Mutating a minibinder against the transcriptional regulator MntR

Target, bacterial MntR: MVDHAGREDTSAQDMDEANDSSHWREFSHNHLSHSRAHYLMAIDTLRSELGYARTTDVAEMLEVSRGAASMALAQLKKRGWVAEDPNRFLLLTDEGKQITELVSQNFAILSRFFEQVLGVSKEKSVSDACKMEHLMGLETGRRLLWLTDYLLGESGAAAQARKHMKEFKAGPASGLDLDSI

Starting minibinder, 70 residues: MKKLSPSNEDFKKEFFSYYDAFLEAFAKSPRNPNGSFNEEAFKNFARALSRFAFRYSLLQKRQRRRRKRR

The predicted pose of the binder on its target:
């Protein structure tokens, strides 16, 4: 449900070509990087665990210099994803929270699908999901979640699909593995 | 549930223990009357799982830097 809408600024669809899901993908791809997602996740994690998030806490968690963290956080503030609370500690804006929630949901969707539907090993499923979590758009993820839930359910069709996947005969994987480069 | 362990091997074992537990809990969560998953159960599952996975991804990034692949 996109609206927020509404008012006269409205669903914005009119400003954008809102009827095209490729717009979301281009937006996400152009602005959300793996590194930026990790800064948002760090703030979210720190506030959940400690009740606050300082720049030095983020730098420690991500194992980057305080200067690097300060510069990255300034850019995230400029983008409107990060702000300061009344005590000048870091917090996520509404948009930053939405991005973090999407990333979290994408990870859960992908890791479950890779392991429980495709039969990929648990460790590789998590590794691949971590790499892809910031790249998948909302509609794609929701449809994948629904498909995954169906395929793991109790219908006869789902049971047959799972049986077929267990019979998957991957030859020895050879060639370049992106995990190794 | 205990905090994440500092040891790399202990952290990995603890992470995959929670990973399995969260997946199982979501699989057993009550379904809506039409058989679909409950949105709140999914969101809680995703938030919990992702929090641990984030820490795990930082460990993998650290290990990759130690290998000095350049």

The site was mostly helical. On the target it included a largely nonpolar patch around M41, A42 and M61, a stretch from S104 to C130 mixing greasy and charged side chains, and a region from R142 to D149. The binder met it with two helices and the loop between them. All structures, and all verdicts on whether a mutation helped, hurt or left binding alone, came from computation rather than experiment.

Every mutation below is in the binder. Each mutant was built on and compared with the baseline, the best design up to that point.

Mutant 1. E39Q+S57E altered helix 2, where E39 formed a salt bridge with target R142 and S57 rested against target C130. The score was essentially unchanged, and the baseline stayed. Q39 only grazed R142, while E57 gained a hydrogen bond to target H38 but sat near the like charge of target E133. Gains and losses may have cancelled.

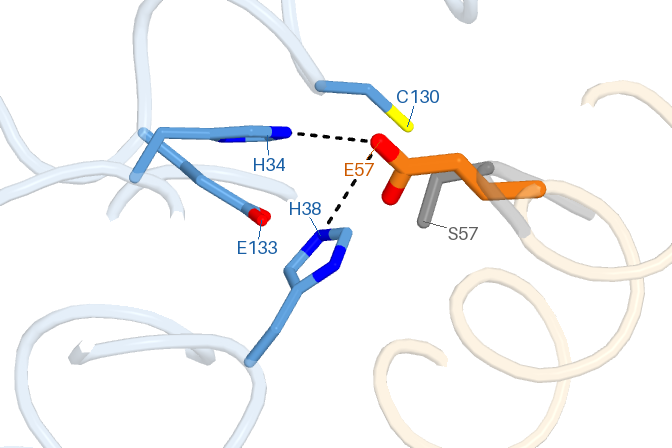
S57E near target H38, C130 and E133, with the old side chain gray, the new one orange and target residues blue. These views use one predicted model apiece and draw its polar contacts as dashes; the text counts only contacts that most of the models share.

Mutant 2. In F42L+S50Q, the original F42 lay against target Q105, I109 and L145, and S50 hydrogen-bonded to target S104. The pair was predicted to destabilize the complex greatly. L42 reached only Q105, and Q50 touched target M41 and S104 without the hydrogen bond. Leucine probably underfilled the space left by the ring, though either mutation could have contributed.

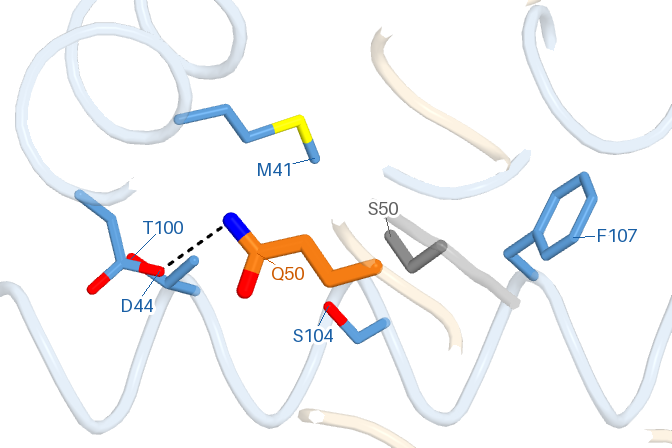
S50Q with target M41, S104 and F107.

Mutant 3. F54L+Q60D replaced F54, which nestled among target H38, M41, A42, M61 and L62, and Q60, which had no lasting contact. This mutant was inferior by the score. L54 no longer reached M61, and D60 brought negative charge close to target E123. Both poorer packing and repulsion were plausible causes.

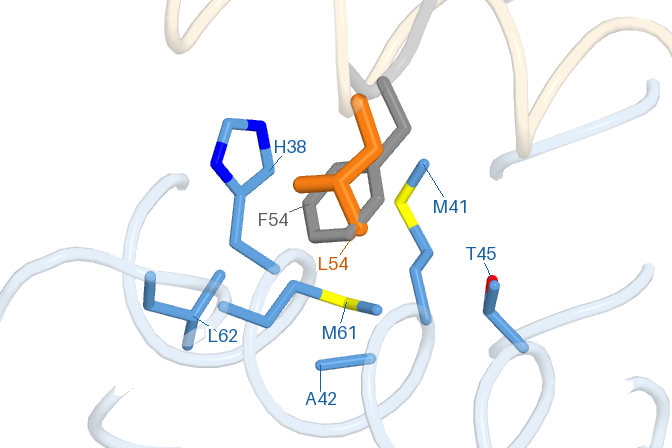
F54L among target H38, M41, A42, M61 and L62.

Mutant 4. R65F+R67A changed the end of helix 2, where R65 paired with target E63 and R67 had no regular partner. Predicted binding stayed about level, and the baseline was kept. Neither new residue held a contact, suggesting that this peripheral salt bridge contributed little.

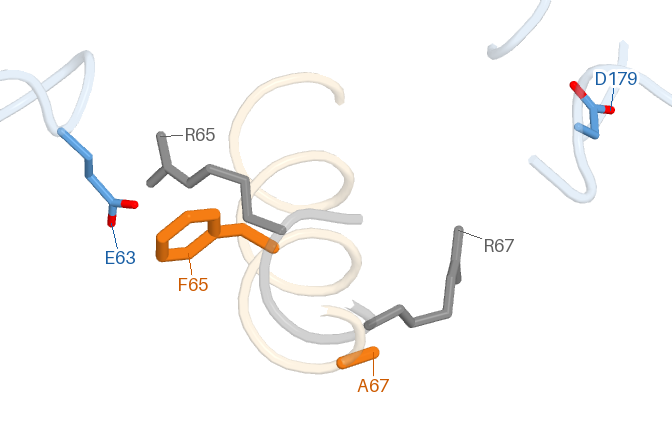
R65F+R67A with target E63 and D179.

Mutant 5. F15I+L23F fell in helix 1, where F15 touched target V126 and L23 lay along target R112. The prediction was a less stable complex. I15 lost hold of V126, and F23 merely kept the contact that leucine had made. The shorter, branched isoleucine probably lacked the necessary reach.

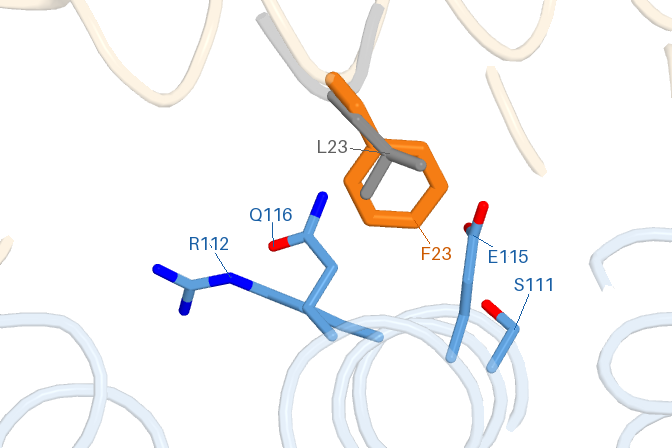
L23F beside target S111, R112 and Q116.

Mutant 6. Y19I+R31F removed a tyrosine that hydrogen-bonded to target E115 and the S111 backbone while also touching target K122 and V126. Loop residue R31 had formed a salt bridge with target D149, close to the like charge of target R112. By the score, the result was far inferior. I19 just brushed K122, and F31 settled against target L145, W146 and D149. The new nonpolar contacts apparently could not repay the lost polar bonds.

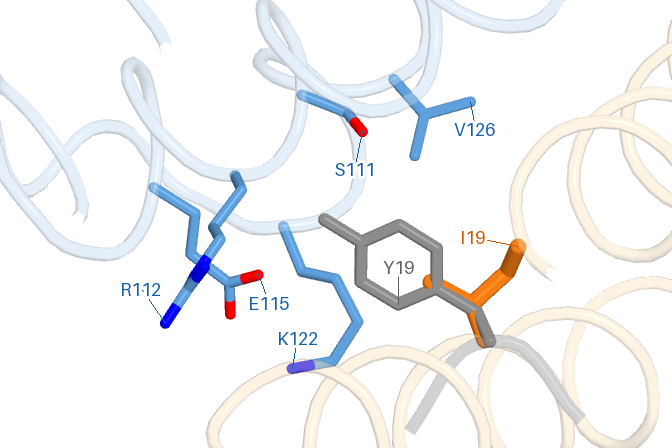
Y19I with target S111, E115, K122 and V126.

Mutant 7. F26I+R65K exchanged F26, which leaned on target R112, and R65, the partner of target E63. The combination was predicted to stabilize the complex and became the baseline. I26 still leaned on R112, while K65 scarcely met E63. Elsewhere, binder Y19 traded its hydrogen bond to target E115 for another to target S111, and binder D20 no longer sat near the like charge of E115. Relief of that repulsion may have helped, but the contacts gave no clear explanation.

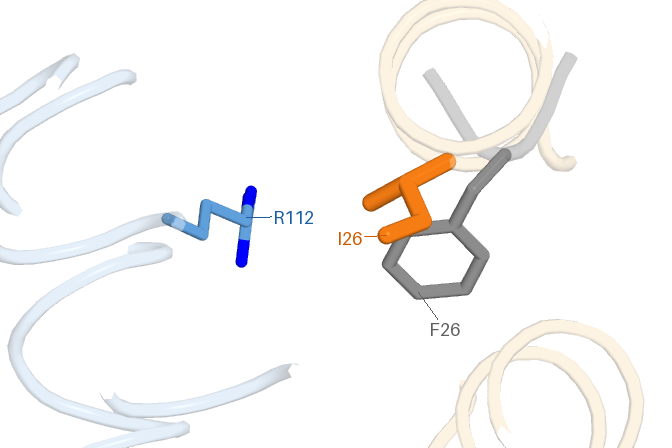
F26I beside target R112.

Mutant 8. R31K+A46P involved the salt bridge from R31 to target D149 and the contact of A46 with target Q105. A large destabilization was predicted. K31 preserved the bridge, but P46 lost Q105, as did nearby binder K43. Proline lacks the backbone NH that a helix needs for hydrogen bonding, so distortion of helix 2 was the likelier cause.

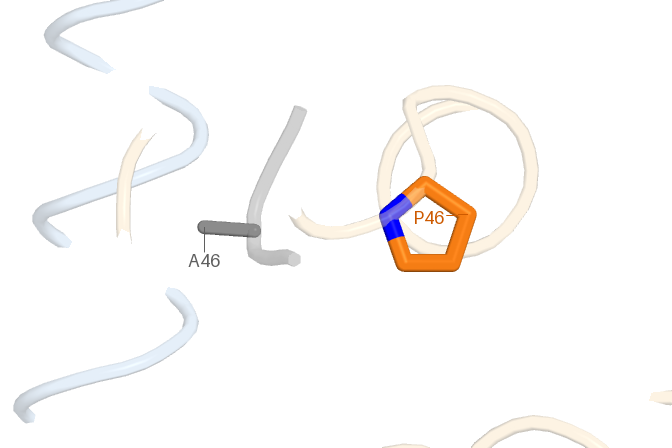
A46P, with the old binder laid onto the new pose and no target residue near enough to draw.

Mutant 9. E39M+L49A took out E39, which in this baseline bonded to both target R142 and W146, and L49, which touched target F107. The mutant scored as inferior. M39 exchanged those polar bonds for contact with target L145, and A49 fell short of F107. Since mutant 1 had given up the R142 bridge with no net cost, the lost leucine packing may have mattered more.

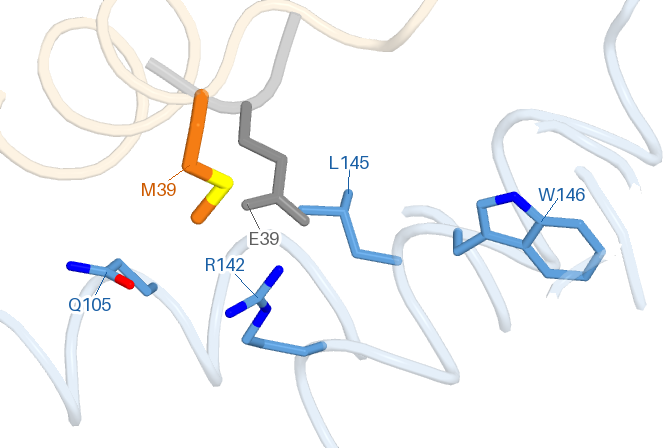
E39M with target R142, L145 and W146.

Mutant 10. F15H+F54I replaced two rings, F15 on target V126 and F54 on target H38, M41, A42 and M61. The complex was predicted to be much less stable. H15, like isoleucine before it, made no lasting contact. I54 kept all its neighbors and added target L62, but touching the same residues need not mean fitting them as well. A branched side chain probably substituted poorly for a flat ring, and it also favors a helix less.

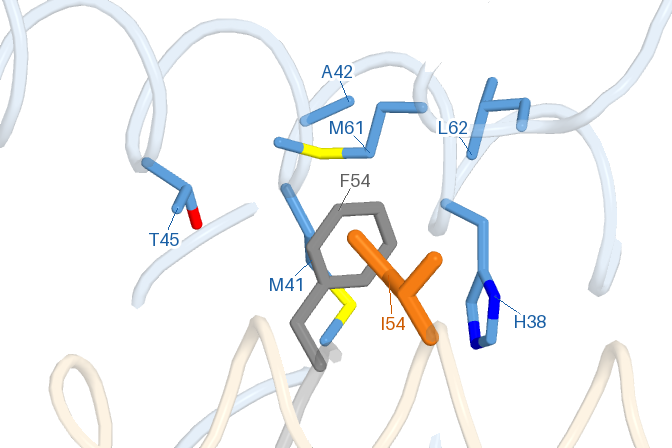
F54I among target H38, M41, A42, M61 and L62.

Mutant 11. F37Y+S50K modified loop residue F37, which rested on target L145 and D149, and S50, hydrogen-bonded to target S104. The score showed no real difference, so neither mutation was carried forward. Y37 added hydrogen bonds to target R112 and D149. K50 touched target M41, S104 and F107 and formed a salt bridge with target E133. The cost of stripping water from these polar groups may have offset the new bonds.

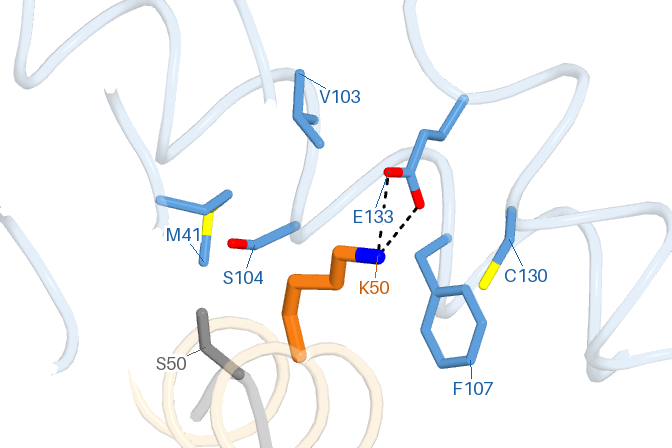
S50K with target M41, S104, F107 and E133.

Mutant 12. Y19R+S50R put arginines in place of Y19, which hydrogen-bonded to target S111 and touched target K122 and V126, and S50, the partner of target S104. This mutant was superior by the score and became the baseline. R19 kept the S111 backbone bond and the V126 contact, and added a salt bridge with target E115. R50 lay along target M41 and S104 and paired with target D44. Arginine likely suited both places because its long stem can pack while its tip reaches an acid, although the two contributions could not be separated.

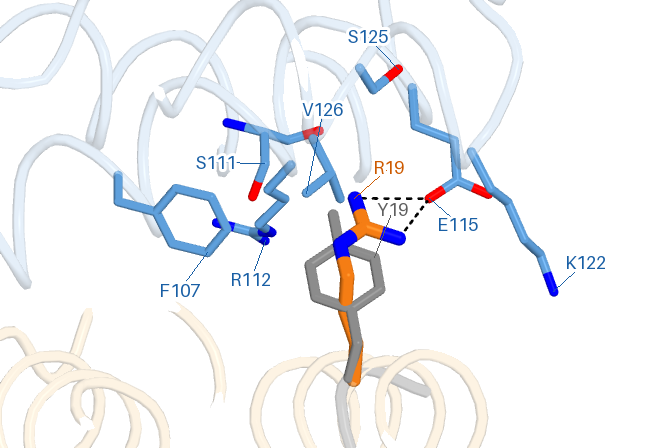
Y19R with target S111, E115, K122 and V126.

Mutant 13. For L23F+F54M, the baseline had L23 against target R112 and Q116, and F54 against target H38, M41, A42, T45 and M61. The mutant proved far inferior by the score. M54 lost H38, while F23 gained target S111 and binder R19 lost its bond to that residue's backbone. The bulkier residue 23 may have crowded R19, on top of weaker packing at 54.

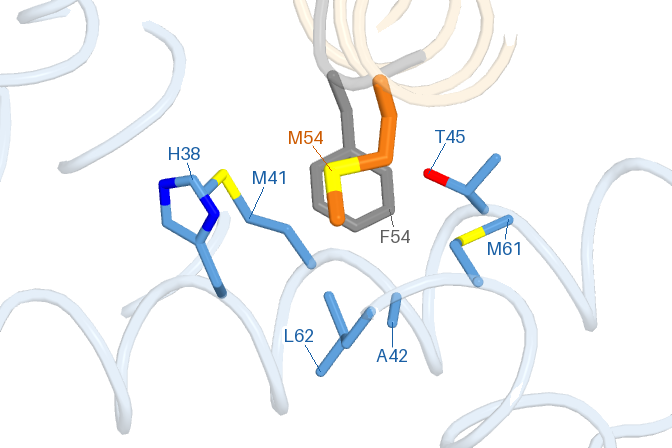
F54M with target H38, M41, A42, T45 and M61.

Mutant 14. A27L+A53Y enlarged two alanines: A27 had no regular contact, and A53 touched target F107. The pair was predicted to destabilize the complex severely. L27 reached target L145, W146 and D149, and Y53 reached target F107, V126 and C130, but the whole binder shifted. Binder D20 lost its bridge to target K122, and binder F16 left target E123. One or both side chains were probably too large for the original fit.

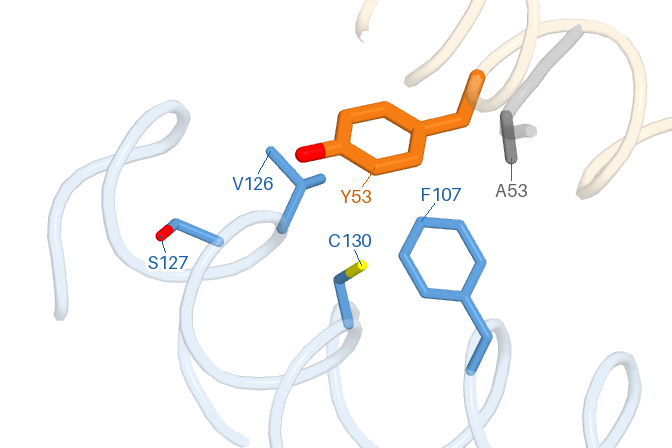
A53Y with target F107, V126 and C130.

Mutant 15. N34D+F54M combined a mutation at loop residue N34, which had no steady partner, with another replacement of F54 in its patch around target H38 and M41. The score marked it as inferior. D34 likewise stayed clear of the target, and M54 again lost H38. This pointed to the missing ring as the likely cost, although an effect of D34 on the loop remained possible.

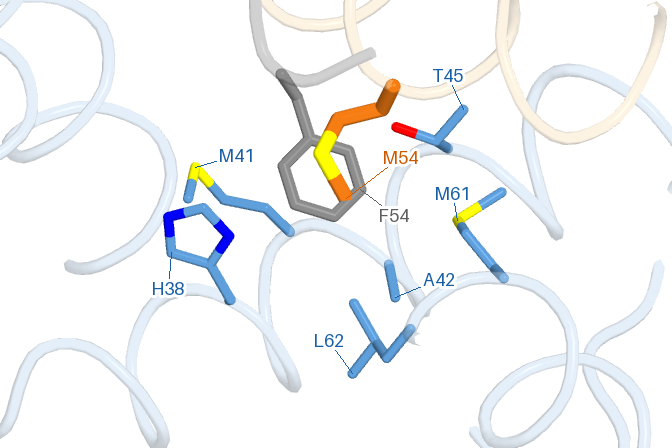
F54M among target H38, M41, A42, T45 and M61.

Mutant 16. S36T+L58Y changed S36, which touched target W146, and L58, which touched target M61. These mutations were predicted to destabilize the complex. T36 kept its contact, while Y58 spread over target L46, L50, E60 and M61 and hydrogen-bonded to target D57. However, binder R50 lost its bridge to target D44, and binder I26 left target R112. Accommodating the tyrosine may have disturbed the rest of the interface.

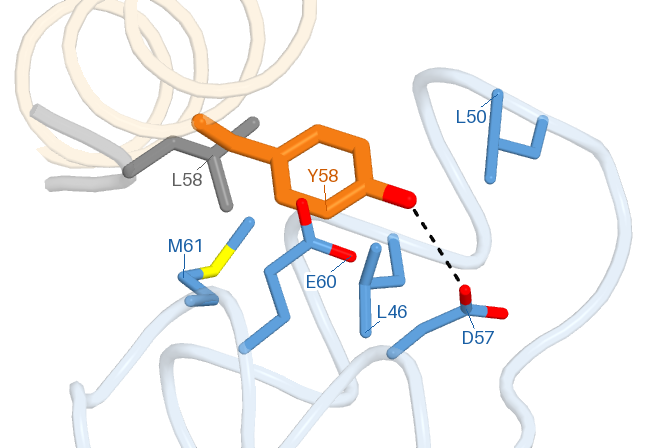
L58Y near target L46, L50, D57, E60 and M61, with the old binder laid onto the new pose.

The best design was mutant 12, carrying Y19R+F26I+S50R+R65K. It was superior to the start by the score, and its interface was predicted with confidence.

Final minibinder: MKKLSPSNEDFKKEFFSYRDAFLEAIAKSPRNPNGSFNEEAFKNFARALRRFAFRYSLLQKRQRKRRKRR

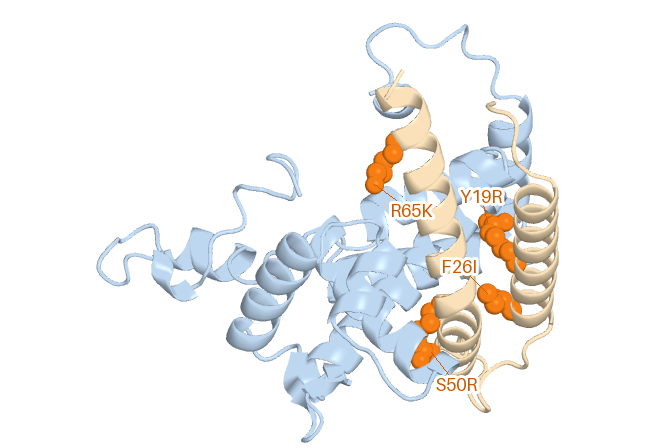
The final complex, with the target pale blue, the binder pale orange and the side chains that differ from the start as orange spheres.

The predictions favored a binder that held MntR with well-fitted nonpolar side chains. The clearest case was binder F54 on the target patch around H38, M41 and M61, since every mutant with leucine, isoleucine or methionine there was inferior. The results also supported keeping binder F15 on target V126, binder F42 on target I109 and L145, and binder L49 on target F107. Because mutations came in pairs, each assignment remained an inference.

Around these contacts, the predictions favored arginines at binder positions 19 and 50, reaching target E115 and D44, along with the original binder R31 opposite target D149. Isoleucine sufficed at binder position 26, and position 65 tolerated quite different side chains. The predictions argued against proline at binder position 46, a short nonpolar residue at 19, and added bulk at 23, 27, 53 or 58. Extra contacts tended not to pay when they displaced those already in place.